Side-chain substitutions in a minibinder against Micromonospora barstar

The surface that the binder covers on barstar, the barnase inhibitor, from Micromonospora is made of a helical face, neighbouring strands and several loops. It mixes aliphatic and aromatic side chains with arginines and acidic residues. The 74-residue binder lays two helices against it. All structures and outcomes described here are computed predictions, and none comes from an experiment.

Target sequence: MSASWVIDLDGDVDRATLGRLRAVLGLSEVGRLGDDWDELFGEVKRTIAGVSTNVGLWRDVDSRGWRLDIDLLAEPDDSDVQDLLAAVRAQVEAAGVQVASIASRR

Starting binder: SSELNRLDAALIAELKKPVAGLRAQIAEIQANTPPADPKAIDAIIDLQFQLLPLQDRIAEARDRIREREKEENQ

This is the structural model for those sequences.
Amino acid sequence: MSASWVIDLDGDVDRATLGRLRAVLGLSEVGRLGDDWDELFGEVKRTIAGVSTNVGLWRDVDSRGWRLDIDLLAEPDDSDVQDLLAAVRAQVEAAGVQVASIASRR
Amino acid sequence: SSELNRLDAALIAELKKPVAGLRAQIAEIQANTPPADPKAIDAIIDLQFQLLPLQDRIAEARDRIREREKEENQ
């Protein structure tokens, strides 16, 4: 079982900002339907900072907040996780978006 | 009160109808277009952005119901 991380984004994401986020994060797919609770705006399997991941960009229906869900597809050590999170934060900031919080999911 | 909660529940039900319509359009594109087609991806994202204001209104109505229930329990 792999760990997962949630990166809550600060503020709203308009269409232009979404385009920048998808580009910097390499989110090439949208092909799944959302549900009553979440909408998926981009997803990709990729290696970031040496860590095999699945990254999804979601908008939560109830909170109206934007987040990245990062599922780790292997069990890297803690320093590799911190490098991964730093790299993702840098990519998000390069798109003009601030990070509100980063937390592990379980 | 329970009357205001019923009105908000009815509003949610009415807003879910156009949401379902937009989701059906997304599903049709996905069923009829090759995976990762850039034009299909753009069309899906544009439909998803049309969902957002409807979902926001649903969320606001749900928030009102939750807030009224908290007030009734105090």

Each trial alters the best design so far and is compared with it. Substitutions always refer to the binder.

Trial 1. E60→Q neutralizes a helix 2 glutamate that forms a salt bridge with target R64. The score is essentially unchanged, and the starting design is retained. Q60 only grazes that arginine, while binder I41 gains contact with target V30. The salt bridge appears dispensable, perhaps because binder D63 also pairs with target R64.

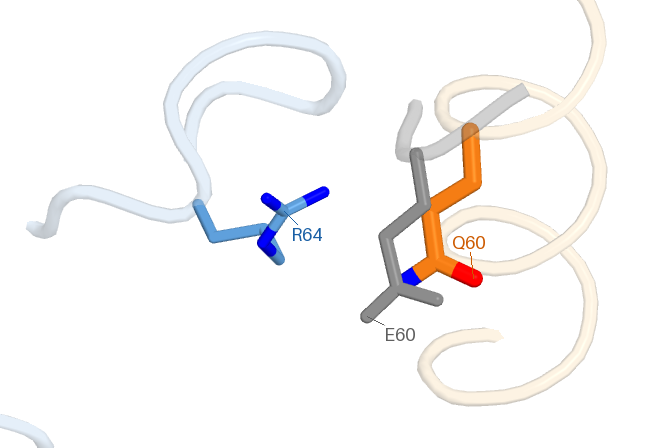
E60→Q beside target R64, with the old side chain in gray, the new one in orange and the target in blue. Only one of the repeated predictions is pictured each time, with dashes for its possible hydrogen bonds; the text counts only contacts that most of the models share.

Trial 2. D42→S puts a small, neutral side chain in place of a helix 2 aspartate paired with target R15. The variant is far inferior by the score and is dropped. It cannot be placed on the target with confidence, so its contacts are unknown. The charge pair plausibly helps to anchor the binder.

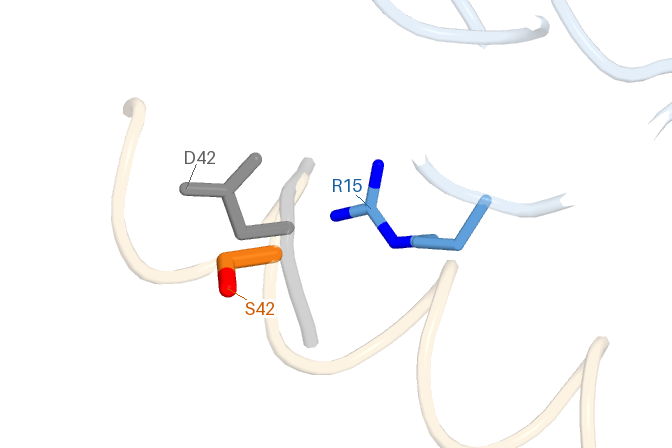
D42→S near target R15, with the variant superimposed on the earlier design's pose.

Trial 3. I45→D/Q55→M changes two helix 2 residues: I45 rests against target R15, L18, R22 and V30, while Q55 hydrogen-bonds to target E39 and touches V61. By the score, the pair is far inferior, and neither substitution is kept. No reliable binding mode emerges. Burying a carboxylate beside nonpolar residues is a likely cost, but it cannot be separated from the loss of the glutamine.

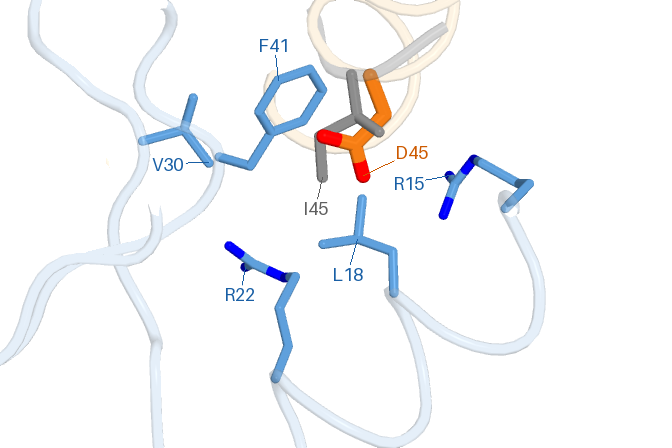
I45→D overlaid on the earlier design's pose, among target R15, L18, R22, V30 and F41.

Trial 4. Q30→M replaces a helix 1 glutamine that hydrogen-bonds to the backbone of target G31. This variant is superior by the score and becomes the best design so far. M30 lies against target R32 and L33, and binder I41 meets target V30. Flexible nonpolar packing may suit this loop better than a hydrogen bond that competes with water.

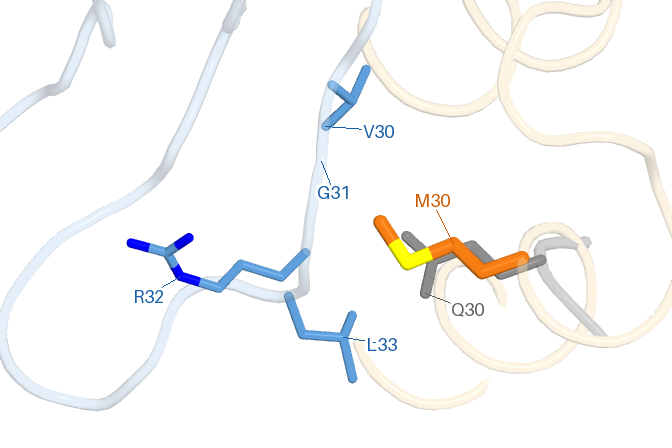
Q30→M beside target V30, G31, R32 and L33.

Trial 5. I41→S makes a small polar residue of the helix 2 isoleucine that now contacts target V30. The result is inferior by the score, so I41 stays. Serine only brushes target R22, S28 and V30. Lost nonpolar contact may be responsible, as may serine's weaker tendency to form a helix.

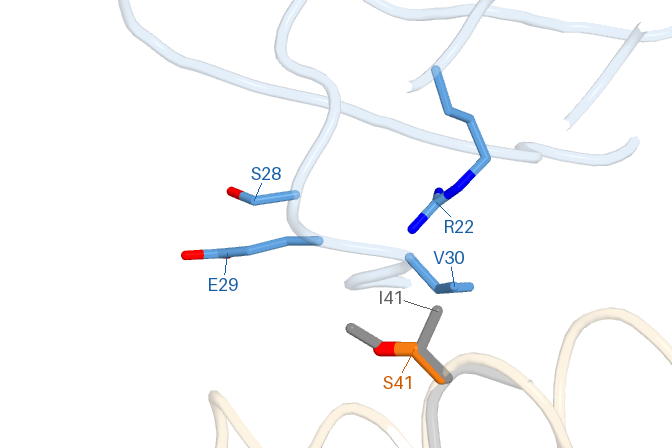
I41→S with target R22, S28, E29 and V30.

Trial 6. A36→T enlarges a residue in the binder's loop that makes marginal contact with target S28. The two designs are about level by the score, and alanine is retained. T36 skims target S28 and E29, which suggests that the position is too peripheral for this change to matter.

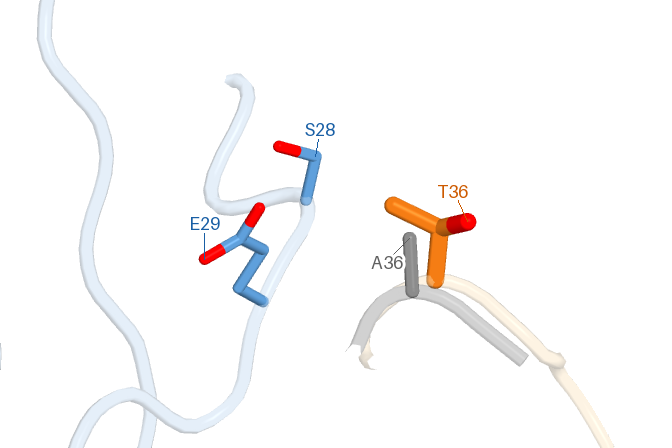
A36→T near target S28 and E29.

Trial 7. R23→G removes a helix 1 side chain that hydrogen-bonds to the backbone of target G34 and D35, leans on D35 and forms a salt bridge with E39. The variant proves superior by the score and is carried forward. G23 scarcely reaches target R32 and D35, but its neighbours rearrange: binder K16 pairs with target D36, binder V19 meets target D35, and binder I26 moves from target L33 to R32. Binder I41 and Q55 lose their respective contacts with target V30 and V61. Removing the bulky arginine may let the target loop settle better along helix 1.

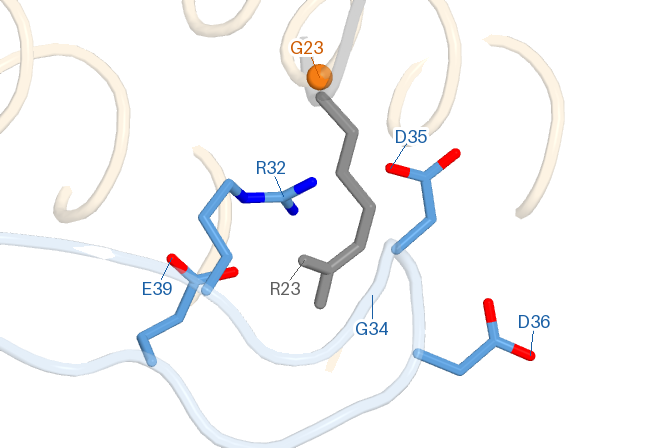
R23→G with target R32, G34, D35, D36 and E39.

Trial 8. D42→E lengthens the helix 2 partner of target R15 by a methylene group while preserving its charge. It is inferior by a wide margin in the score and is discarded. The prediction offers no dependable placement of the binder. Taken with the serine variant, this suggests that the site needs both the charge and the short reach of aspartate.

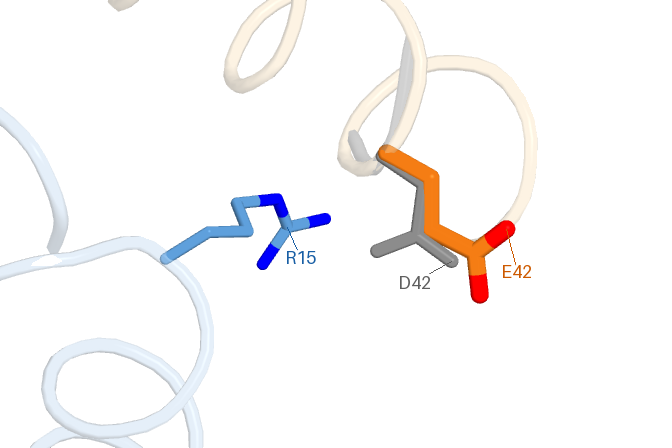
D42→E near target R15, with the variant laid over the earlier design's pose.

Trial 9. D46→Q exchanges the other helix 2 aspartate paired with target R15 for a longer, neutral amide. The score marks the variant as far inferior, and D46 stays. The arrangement of the complex is too uncertain for contacts to be read. Binder D42 and D46, a helical turn apart, probably hold the arginine together.

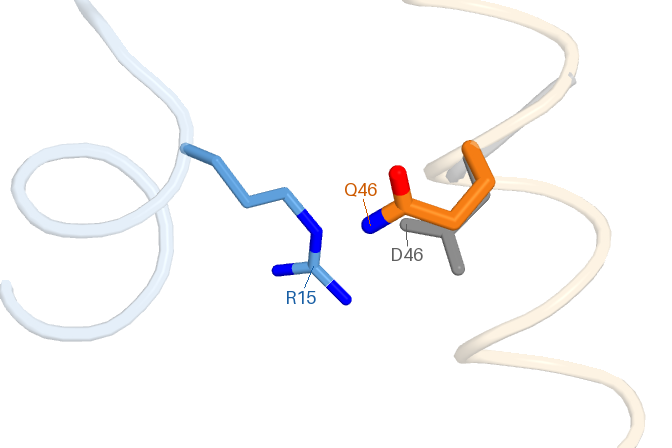
D46→Q and target R15, shown in the earlier design's pose.

Trial 10. V19→L/T33→N alters a helix 1 valine touching target D35 and a loop threonine with no persistent target contact. The combination is superior by the score and becomes the best design so far. L19 spans target D35 and D36, whereas N33 still has no steady partner. Binder L51 now meets target E39, and binder Q55 trades its hydrogen bond to E39 for one to the backbone of target W37, also regaining target V61. Leucine's longer reach is the more visible explanation, but neither substitution is tested alone.

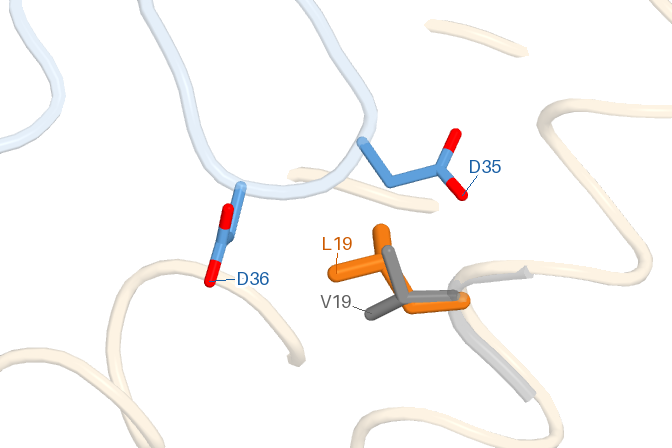
V19→L beside target D35 and D36.

Trial 11. M30→H/F49→I affects both helices. M30 of helix 1 now rests on target V30, and F49 of helix 2 sits among target D14, R15, L18, F41 and W66. By the score this design is far inferior, and it is set aside. H30 keeps target V30 and hydrogen-bonds to the G31 backbone, while I49 retains only target R15 and L18. Binder L19 and I26 also lose their former partners. The missing aromatic packing against target F41 and W66 is a likely cause, although the histidine may contribute.

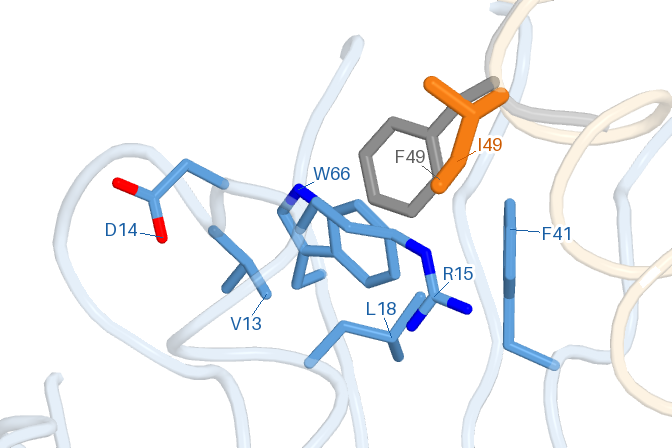
F49→I among target V13, D14, R15, L18, F41 and W66.

Trial 12. L52→V/Q55→N shortens two helix 2 side chains. L52 contacts target F41, R59 and W66, while Q55 bonds to the backbone of target D35 and W37 and touches V61. The variant is far inferior by the score and is not kept. V52 no longer reaches target W66, and N55 bonds instead to the backbone of target D38. Binder L19 leaves target D35 and D36. Both positions may depend on side-chain length, but their shares of the loss are unresolved.

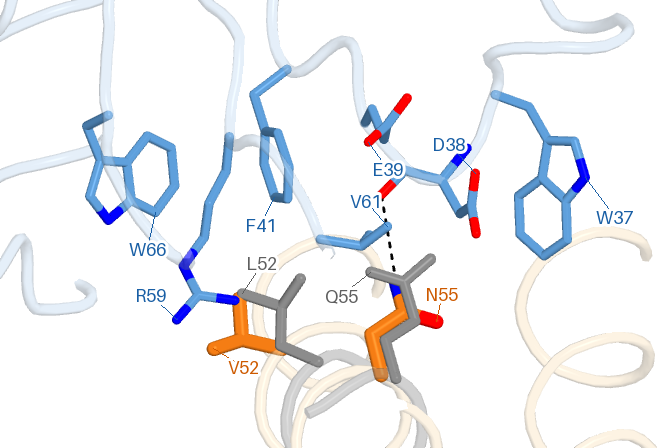
L52→V/Q55→N with target W37, D38, E39, F41, R59, V61 and W66.

Trial 13. Q48→K/L51→K places two lysines in helix 2. Q48 hydrogen-bonds to target E39 and the backbone of G31 and L40 while touching F41, and L51 leans on target E39. The outcome is inferior by the score, leaving the best design so far in place. K48 bonds to the backbone of target V30, W37 and L40, and K51 forms a salt bridge with target D38, but binder L19 and I26 lose their contacts with the target loop. The new polar interactions may not repay the cost of partly burying charge, though neither lysine can be singled out.

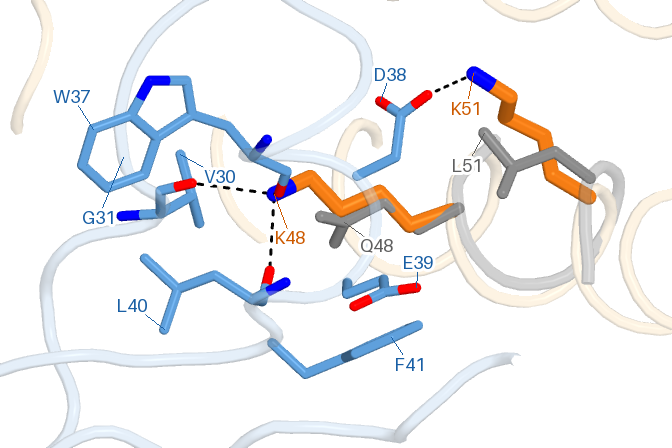
Q48→K/L51→K with target V30, G31 and W37 through F41.

Trial 14. Q55→R introduces a long, charged side chain where the helix 2 glutamine meets target V61 and the backbone of D35 and W37. Arginine is inferior by the score and is not adopted. It preserves the backbone hydrogen bonds and adds a salt bridge with target E39, but it leaves V61 and comes close to target R32. Repulsion between the arginines may outweigh the new charge pair.

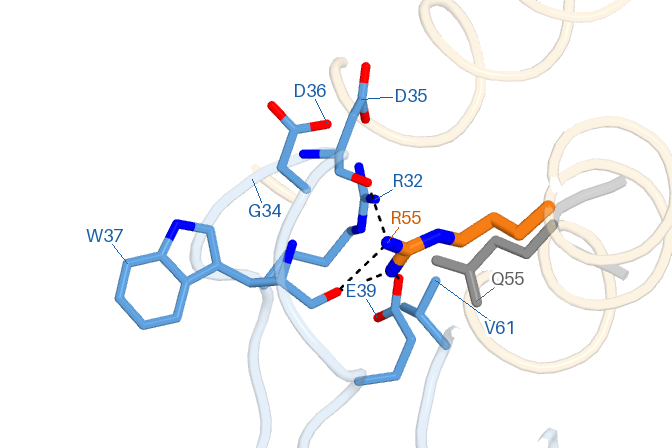
Q55→R among target R32, D35, W37, E39 and V61.

Trial 15. A59→L adds bulk to a helix 2 alanine lying against target R64. The design is far inferior by the score, so A59 stays. L59 contacts target V61 instead, and target R64 switches its salt bridge from binder D63 to E60. Binder R62 also leaves target D36 for target D62. The larger side chain probably crowds this loop and disturbs the surrounding charge pairs.

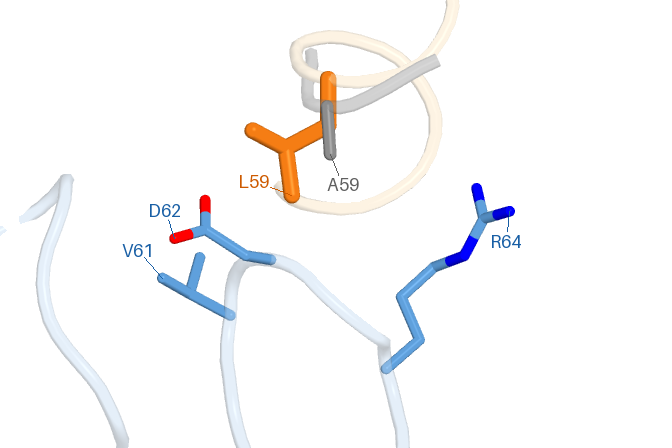
A59→L near target V61, D62 and R64.

Trial 16. I45→W puts a large aromatic ring at the helix 2 position enclosed by target R15, L18, R22, V30 and F41. Judged by the score, tryptophan is far inferior, and isoleucine is retained. W45 keeps target L18, R22 and F41 but loses R15 and V30, while binder D42 turns from target R15 to R22. The site seems to suit a medium-sized nonpolar residue, a reading also consistent with the aspartate variant in trial 3.

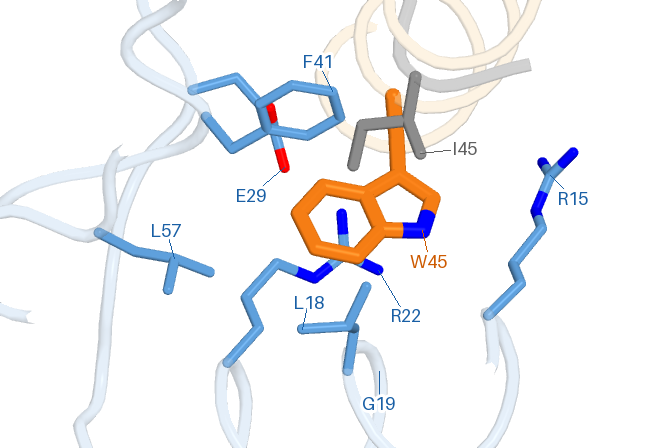
I45→W among target R15, L18, G19, R22, E29, F41 and L57.

Trial 17. Q48→L removes the helix 2 amide that links target E39 with the backbone of G31 and L40. The variant is far inferior by the score and is rejected. The binder shifts on the target, leaving L48 without a stable contact, and binder L19 and L51 lose target D36 and E39, respectively. Hydrogen bonds from this position probably set the binder's alignment, which would fit the milder loss in trial 13, where lysine still donates them.

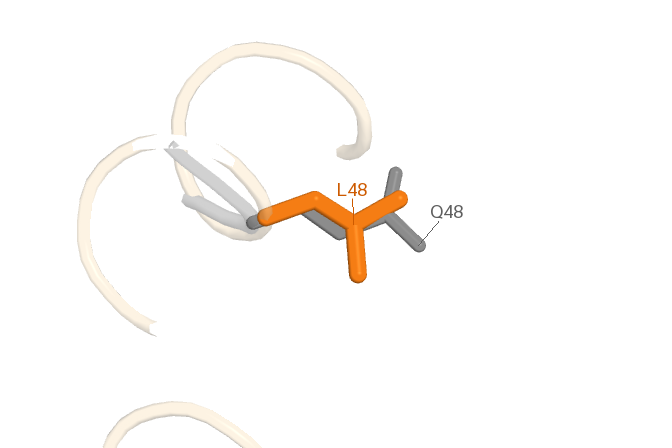
Q48→L with the old binder superimposed on the new pose, where no target residue is near enough to be drawn.

The best design overall comes from trial 10 and carries V19→L/R23→G/Q30→M/T33→N. It is far superior to the starting design by the score, and its interface is predicted with confidence.

Final binder: SSELNRLDAALIAELKKPLAGLGAQIAEIMANNPPADPKAIDAIIDLQFQLLPLQDRIAEARDRIREREKEENQ

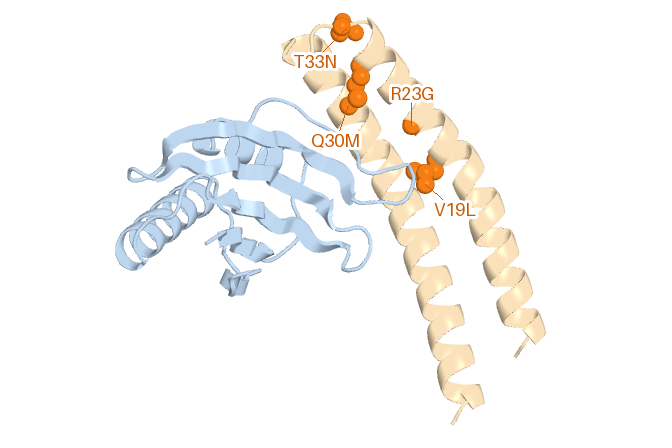
The final complex, with the target in pale blue, the binder in pale orange and the side chains that differ from the start as orange spheres.

The predictions favor an interface carried mainly by binder helix 2. Aspartates at 42 and 46 pair with target R15, and a medium-sized nonpolar residue at 45 fits between target L18, V30 and F41. Glutamine at 48 supplies hydrogen bonds to target E39 and the nearby backbone, while alanine at 59 leaves room for target R64. Glutamine is preferred at 55, facing the backbone of the target loop, and isoleucine is preferred to serine at 41. Binder F49 and L52 cover target F41 and W66, although the support for both comes from paired substitutions.

On helix 1, the predictions favor methionine at 30 and glycine at 23, along with leucine at 19 as tested together with N33. Binder positions 36 and 60 are indifferent to the modest changes tried. The changes to avoid, by the same predictions, are neutralizing the aspartates facing target R15, lengthening binder D42, adding bulk at 45 or 59, making 48 nonpolar, shortening 52 and 55 together, and bringing positive charge to 55 or to 48 and 51 together.